# Mutations at the interface of a minibinder with PBS lyase

The target is a PBS lyase from Geoalkalibacter.

Target sequence: MLEQRRKALSEALSDPEEGVRKAAAEALAALEPTLHLSMLVQGLQSPKRAERIRCLYALESVRSPRVLPSMLNCLTDTDADVRATAVQVIGTRGEPRALPELAKRLRDEVAAVRMYAAEALGGFRDARLVPHLASVLRDEDSGVVTAAVGSLGKIGSAAAEKYLLAMLRDRRPAVRAEAARALALLEWGDASDTL

Starting binder: MSEEEKAVESVLEALEKNGSDRAARRLIERIRRLVEADKEDDGKITPEILAVIIPQLREFIEKHKLDDPDDRRLLDRLLDVLVRLYARRKAKE

In silico complex, binder last:
């Protein structure tokens, strides 16, 4: 099945036409993660951080039930770059089952991981995440706060309005600007109806 | 270090200086991280790293509308160089 495809594409790497060689190379590169699924999953436990990072990125587009459970351990990796990579990849995959473990990264000791977690949660567009994102609006790192504010805007739920209005009073101009942009993205509330 | 690998470095540097789009910046950061992690032995970018980058870069170019034409030109250049390098490396296996 896939081996037949791999062999044919490999032979096309020697085609006399450059356009054919390039197309074959690109198709072969795209096939590699599926061909090596078991090896990539095992590589998530490699003692080399570079290999754990490579395997995380390689597995991002692979649709196998083995992938997400194997990546979840990387969210608590001892290396912050591995944790940040895992947050990014798992967030991009968008599987709701990952939400509890992603939300825990909002309290990571490293600001970059917290920032990526806040950003990743916005991509799920799930209003139930509003309280989780609101919990980091007092973060010491302005990157974390602006990511959370941006994600509240991306989610677009009227439930975020009170938090974003408060962020218009933040001491940091970048936060106030992001809050204003996020408010513009929220669904209409019924505030006009109360009058 | 091959001519192609020097070209990759040059294009990455230009993209890092130009990057205003948040999604493009995230992608370039990912690519830089992958390339730097793999340079330990002889400064070469391995086929395994190229196989990760190429499909992700293709997908980004196809799905994102970049306003800056210089960024688009540089991403197209990067993809072309990476694909040529991968083709050469795989043909010798």
């Amino acid at each position: 099945m896939l081996e037949q495809r791999r062999k044919a594409l490999s032979e096309a790497l020697s085609d006399p036409e450059e356009g054919v060689r390039k197309a074959a190379a690109e198709a072969l590169a795209a096939l590699e993660p599926t061909l090596h699924l078991s090896m990539l999953v095992q590589g998530l436990q490699s003692p080399k951080r570079a290999e754990r990072i490579r395997c995380l990125y390689a597995l991002e587009s692979v649709r196998s039930p083995r992938v997400l459970p194997s990546m979840l351990n990387c969210l608590t990796d001892t290396d912050a770059d591995v944790r940040a990579t895992a947050v990014q990849v798992i967030g991009t995959r968008g599987e709701p089952r990952a939400l509890p473990e992603l939300a825990k990264r909002l309290r990571d000791e490293v600001a970059a991981v917290r920032m990526y977690a806040a950003e990743a949660l916005g991509g799920f567009r799930d209003a139930r995440l509003v309280p989780h994102l609101a919990s980091v609006l007092r973060d010491e790192d302005s990157g974390v706060v602006t990511a959370a504010v941006g994600s509240l805007g991306k989610i677009g739920s009227a439930a975020a309005e009170k938090y974003l209005l408060a962020m218009l009073r933040d001491r940091r101009p970048a936060v106030r600007a992001e809050a204003a942009r996020a408010l513009a993205l929220l669904e209409w509330g019924d505030a006009s109806d109360t009058l | 270090m091959s001519e192609e690998e020097k070209a990759v470095e040059s294009v990455l540097e230009a993209l890092e200086k130009n990057g205003s789009d948040r999604a493009a910046r995230r992608l370039i950061e990912r690519i830089r991280r992958l390339v730097e992690a793999d340079k330990e032995d002889d400064g070469k970018i391995t086929p395994e790293i190229l196989a990760v980058i190429i499909p992700q870069l293709r997908e980004f170019i196809e799905k994102h509308k970049l306003d800056d034409p210089d960024d688009r030109r540089l991403l197209d250049r990067l993809l072309d160089v990476l694909v040529r390098l991968y083709a050469r490396r795989k043909a010798k296996e």

All structures and binding effects described here were predicted by computation, and none was measured experimentally.

## Helix 2 arginines and the packing of helices 3 and 4

Following R26->L, R30->Y and R33->M in the starting binder, predicted binding was greatly reduced. These arginines had formed salt bridges to target E119 and E60 and hydrogen bonds to target Y57 and T85, respectively. The mutant could not be placed reliably on the target, suggesting that this polar group helped position the binder.

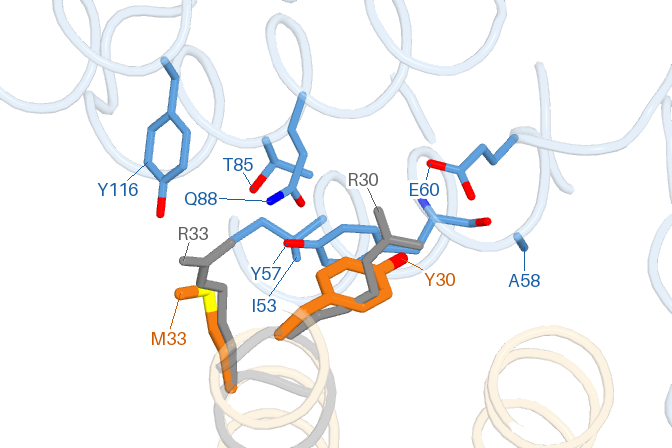
R33->M and R30->Y overlaid on the starting pose near target I53, Y57, E60 and T85, with old side chains gray, new ones orange and target residues blue. Here and below, any dashes link polar atoms that lie close in one sampled model; the text goes by what most predictions agree on, which may be fewer bonds.

Bearing V52->T and V83->I, the binder was predicted to bind more strongly, and this mutant became the template, the design on which further mutations were made. T52 still lay against target Y57 and A58, and I83 against target K22 and E26. A subtly better fit was possible, but the contacts did not explain the gain.

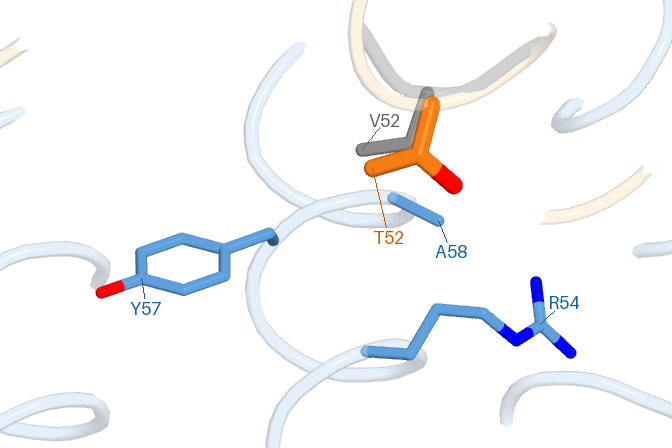
V52->T beside target R54, Y57 and A58.

Under A51->F, A87->I and K90->H, the modelled interface became weaker. I87 gained packing on target R21 and A25, but F51 lost the alanine's contact with target A29, and H90 gave up the lysine's salt bridge to target E32. These losses may have outweighed the added nonpolar contact.

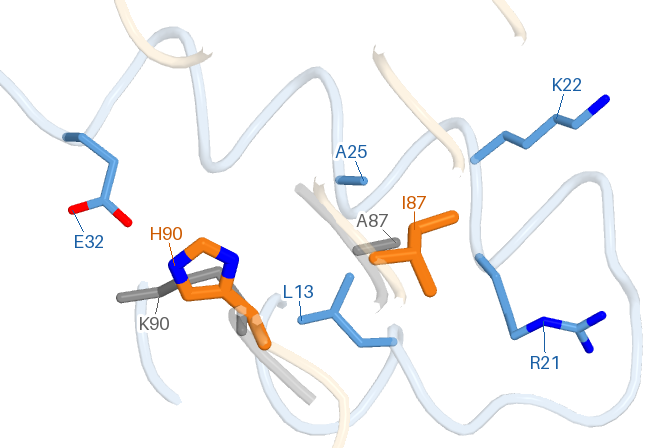
A87->I and K90->H with target L13, R21, A25 and E32.

With I49->V and A87->G, the binder was expected to bind about equally well, and the template was kept. V49 rested on target R54 as the isoleucine had, while position 87 only grazed the target before and after. Neither deleted carbon appeared to contribute much.

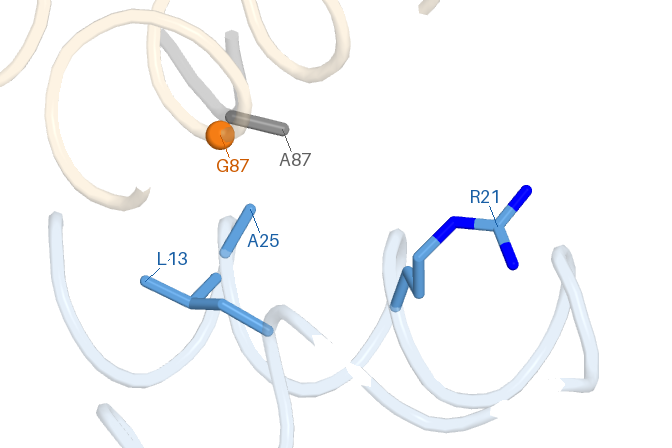
A87->G near target L13, R21 and A25.

R30->K with Y86->L, compared with the template, gave far weaker predicted binding. K30 preserved both the packing on target Y57 and the salt bridge to target E60. Y86 had covered target A25, L28 and A29 and hydrogen-bonded to target E32, whereas L86 reached only A25. Losing the ring and its hydroxyl was the likelier cause, although the mutations were not separated.

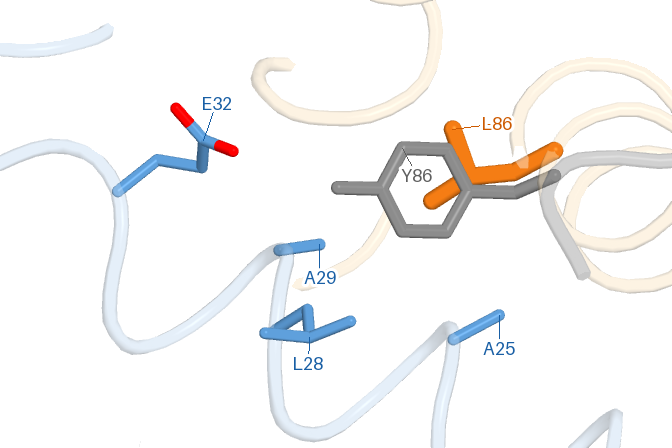
Y86->L facing target A25, L28, A29 and E32.

## Helix 3 and its neighbors

Following E48->Q, P55->V and Q56->M, predicted binding was enhanced, and all three mutations entered the template. Position 48 shifted from packing on target R54 to hydrogen bonding with target E32, which a neutral amide can approach without charge repulsion. M56 exchanged a hydrogen bond to the backbone of target Y57 for packing on that residue. V55 kept target A30 but lost A29, and replacing proline may have steadied the helix. Binder R33 also traded target T85 for Q88 and Y116, so no single mutation could be credited.

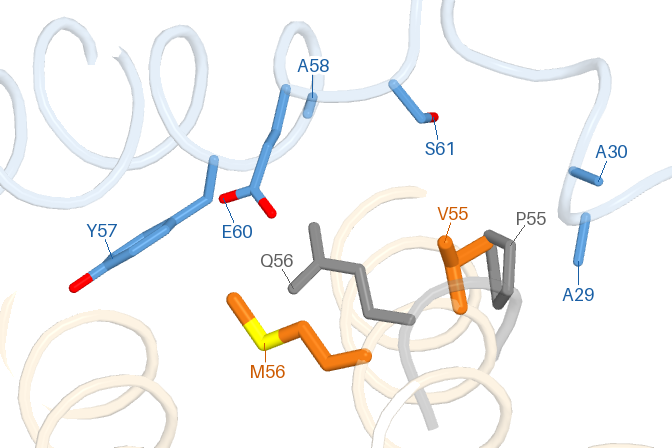
P55->V and Q56->M near target A29, A30, Y57 and S61.

Bearing R58->K and L79->N, the binder was predicted to bind much less strongly. R58 had formed a salt bridge with target E26, which the shorter lysine scarcely reached. Position 79 made no consistent target contact with either residue, so the polar asparagine may instead have disturbed the binder's own packing.

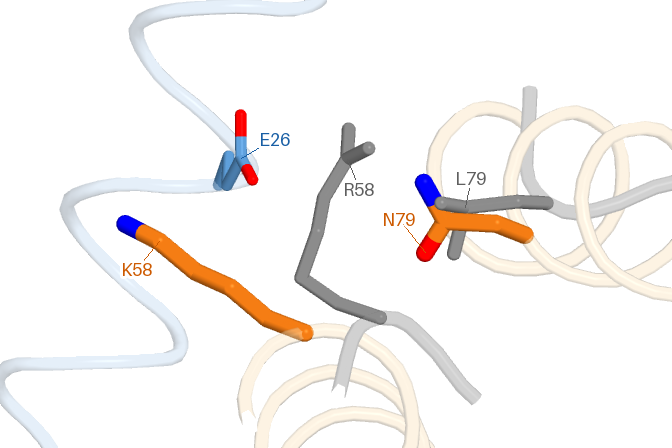
R58->K and L79->N with target E26.

## The surfaces around target Y57 and K22

Under R33->F and D80->N, the computed interface became weaker. F33 packed on target A50 and I53 but could not replace the arginine's hydrogen bonds to target Y57, Q88 and Y116. N80 reduced a salt bridge with target K22 to a neutral hydrogen bond. Both mutations removed a charge from a well-matched site, and either could have been responsible.

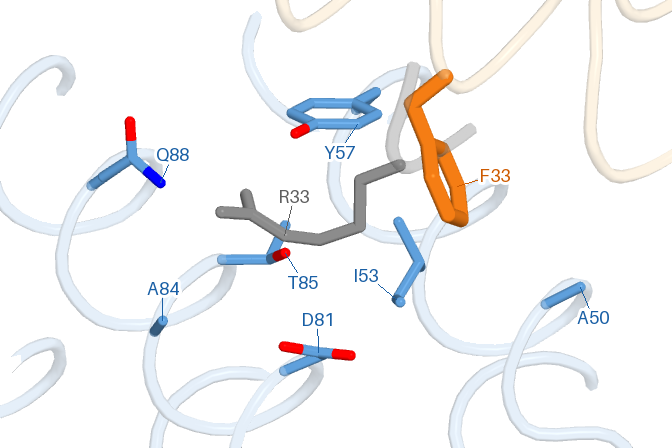
R33->F among target A50, I53, Y57 and Q88.

With R30->M, D41->M and I54->T, the binder was expected to bind worse. M30 stayed on target Y57 but lost the salt bridge to target E60, and the smaller T54 no longer packed on target A29. M41 swapped a salt bridge to target K48 for packing on target A50 and E51, a change whose own effect could not be judged here.

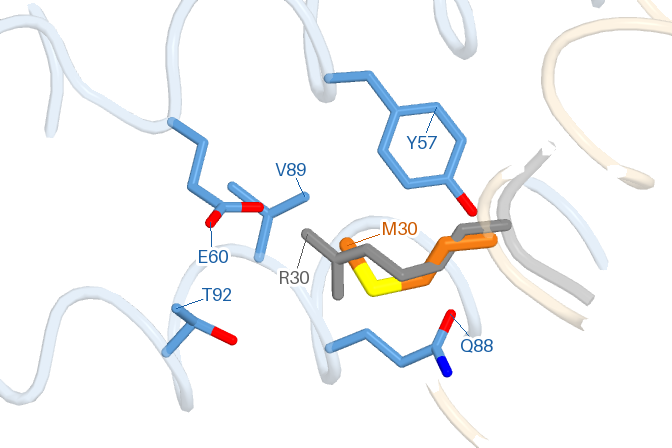
R30->M beside target Y57 and E60.

A51->F, T52->I and D80->W together gave weaker predicted binding than the template. F51 extended its contacts to target P33 and A58, while I52 moved from target Y57 to R54 and A58. W80 still lay against target K22 but could form no salt bridge. Binder V55 also left target A30, hinting that the added bulk displaced helix 3.

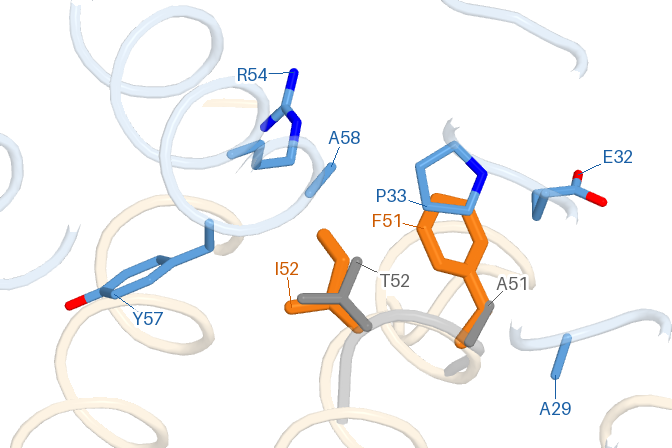
A51->F and T52->I with target A29, E32, P33, R54, Y57 and A58.

Following R30->T, L34->M and D80->E, predicted binding was sharply reduced. T30 lost the salt bridge to target E60, and M34 kept target Y57 but not the leucine's contact with target R54. E80 retained its negative charge yet hardly met target K22, suggesting that side-chain length mattered there as well.

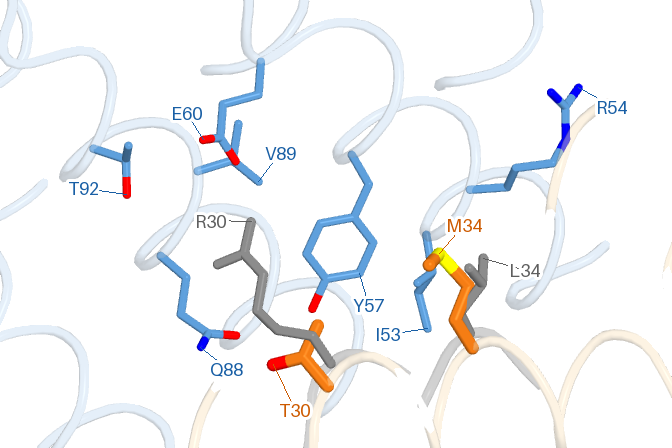
R30->T and L34->M near target R54, Y57 and E60.

## The ends and middle of the binding face

Bearing R26->H, Y86->V and A87->W, the binder was predicted to bind far less strongly. H26 offered target E119 a hydrogen bond in place of a salt bridge and no longer packed on target Y116. V86 lost the tyrosine's contacts altogether, and binder A51 came away from target A29 and E32. New packing by W87 on target L13, R21 and A25 apparently could not compensate.

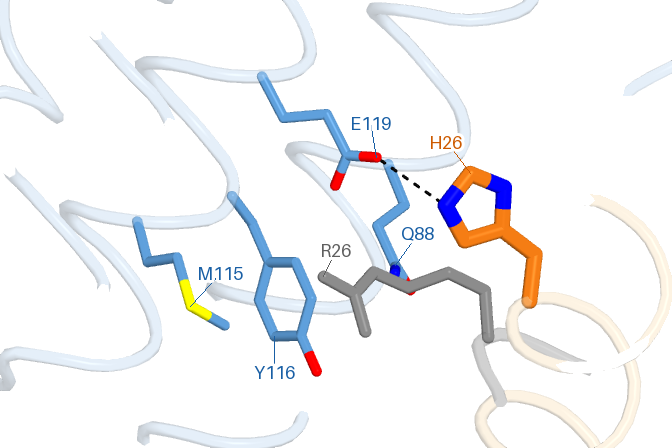
R26->H near target M115, Y116 and E119.

Under R30->Y and R33->K, the modelled interface became much weaker. Y30 packed on target Y57 but lacked the charge to pair with target E60. K33 held on to target Y116 while losing I53, Y57 and Q88. A lysine amine probably could not bridge these partners as arginine's broad guanidinium group had.

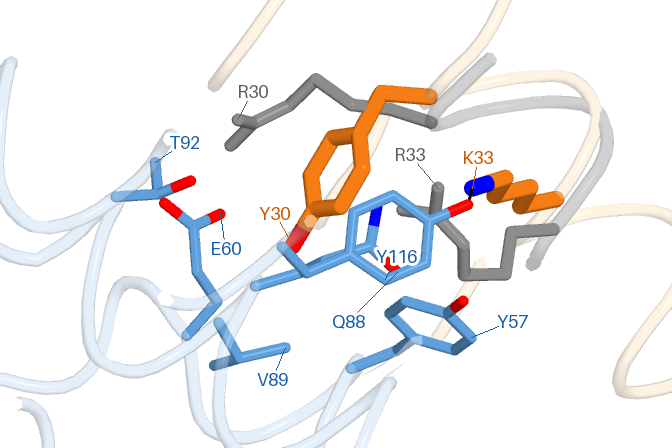
R33->K and R30->Y near target Y57, E60, Q88 and Y116, with the template overlaid on the mutant's pose.

With L34->M, A37->L and A51->H, the binder was expected to bind far worse. M34 again lost target R54, although L37 reached it, and H51 added a contact with target P33. Farther away, binder R22 lost its salt bridge to target E119, and binder E29 and R33 lost their hydrogen bonds to target Y116. Enlarging the two alanines may have shifted the binder away from these partners.

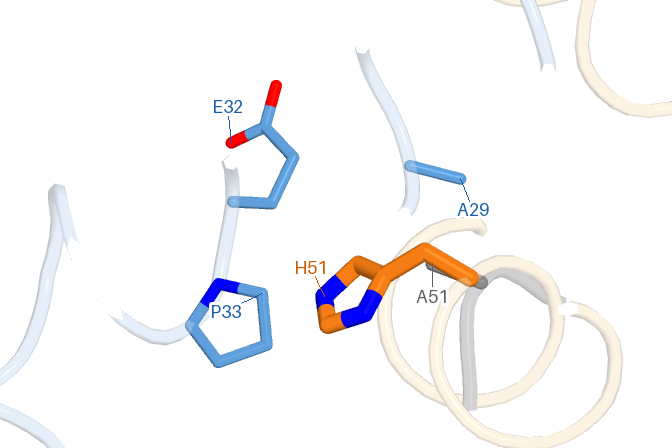
A51->H against target A29, E32 and P33.

## The edges of the interface

R22->K, D41->L and I49->V, set against the template, gave stronger predicted binding and were carried forward. K22 in the binder kept the salt bridge to target E119 and added packing there, while V49 stayed on target R54. L41 gave up the salt bridge to target K48 but nestled against target K48, A50, E51 and R54, whose aliphatic carbons can accommodate a leucine. Binder D38 also gained a salt bridge to target R54. Since I49->V had appeared in a neutral mutant, D41->L seemed the likeliest contributor, though it was never tried alone.

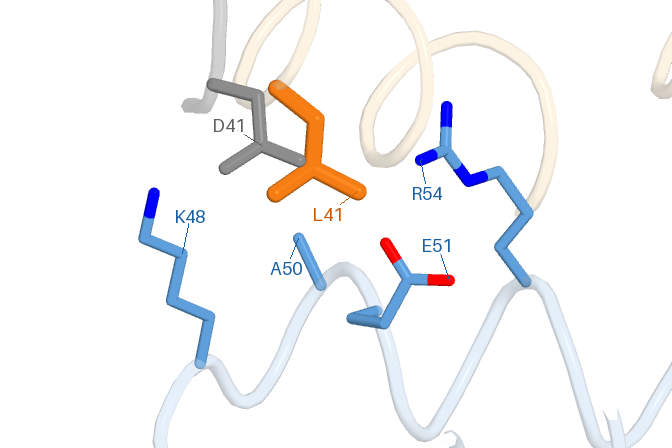
D41->L among target K48, A50, E51 and R54.

Following R84->D and A91->L, predicted binding was essentially unaltered, and the template stood. D84 removed a positive charge from beside target K22 but found no steady partner. L91 reached target L13, where the alanine had made no lasting contact. Both changes looked chemically favorable, but were perhaps too peripheral to matter.

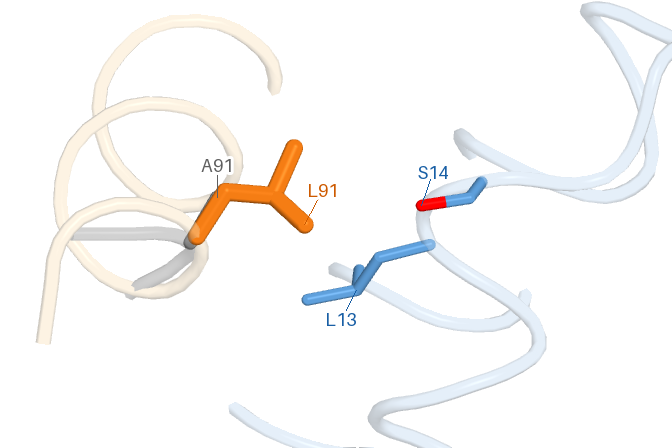
A91->L near target L13 and S14.

## The resulting design and the target's preferences

The best design carried R22->K, D41->L, E48->Q, I49->V, V52->T, P55->V, Q56->M and V83->I. It was predicted to bind far better than the starting binder, with a confidently modelled interface.

Final binder: MSEEEKAVESVLEALEKNGSDKAARRLIERIRRLVEADKELDGKITPQVLATIIVMLREFIEKHKLDDPDDRRLLDRLLDVLIRLYARRKAKE

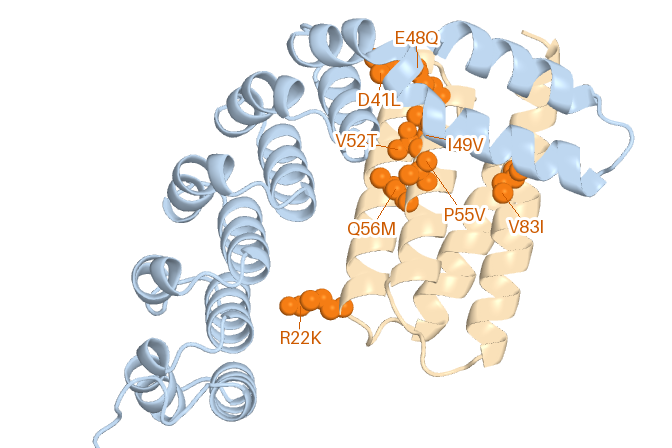
The final complex, with the target pale blue, the binder pale orange and side chains that differ from the start shown as orange spheres.

The predictions favored keeping the binder's charged anchors, though these assignments were inferred from combined mutations. On helix 2, R26 and a basic residue at 22 paired with target E119, R30 with target E60, and R33 hydrogen-bonded to target Y57 and Q88. On the other helices, R58 paired with target E26, D80 with target K22, and K90 with target E32. Like charge did not guarantee a substitute: lysine at 33 or 58 and glutamate at 80 all lost contacts.

Around these anchors, the models favored binder Y86 across target A25, L28, A29 and E32, and binder L34, T52 and M56 against target Y57. Medium-sized aliphatic residues suited binder positions 41, 54, 55 and 83, and neutral glutamine suited 48. The predictions argued against enlarging binder A51, shrinking Y86, making L79 polar, or trading the anchoring charges for hydrophobic bulk. Added contact at binder positions 87 and 91 came with no predicted gain.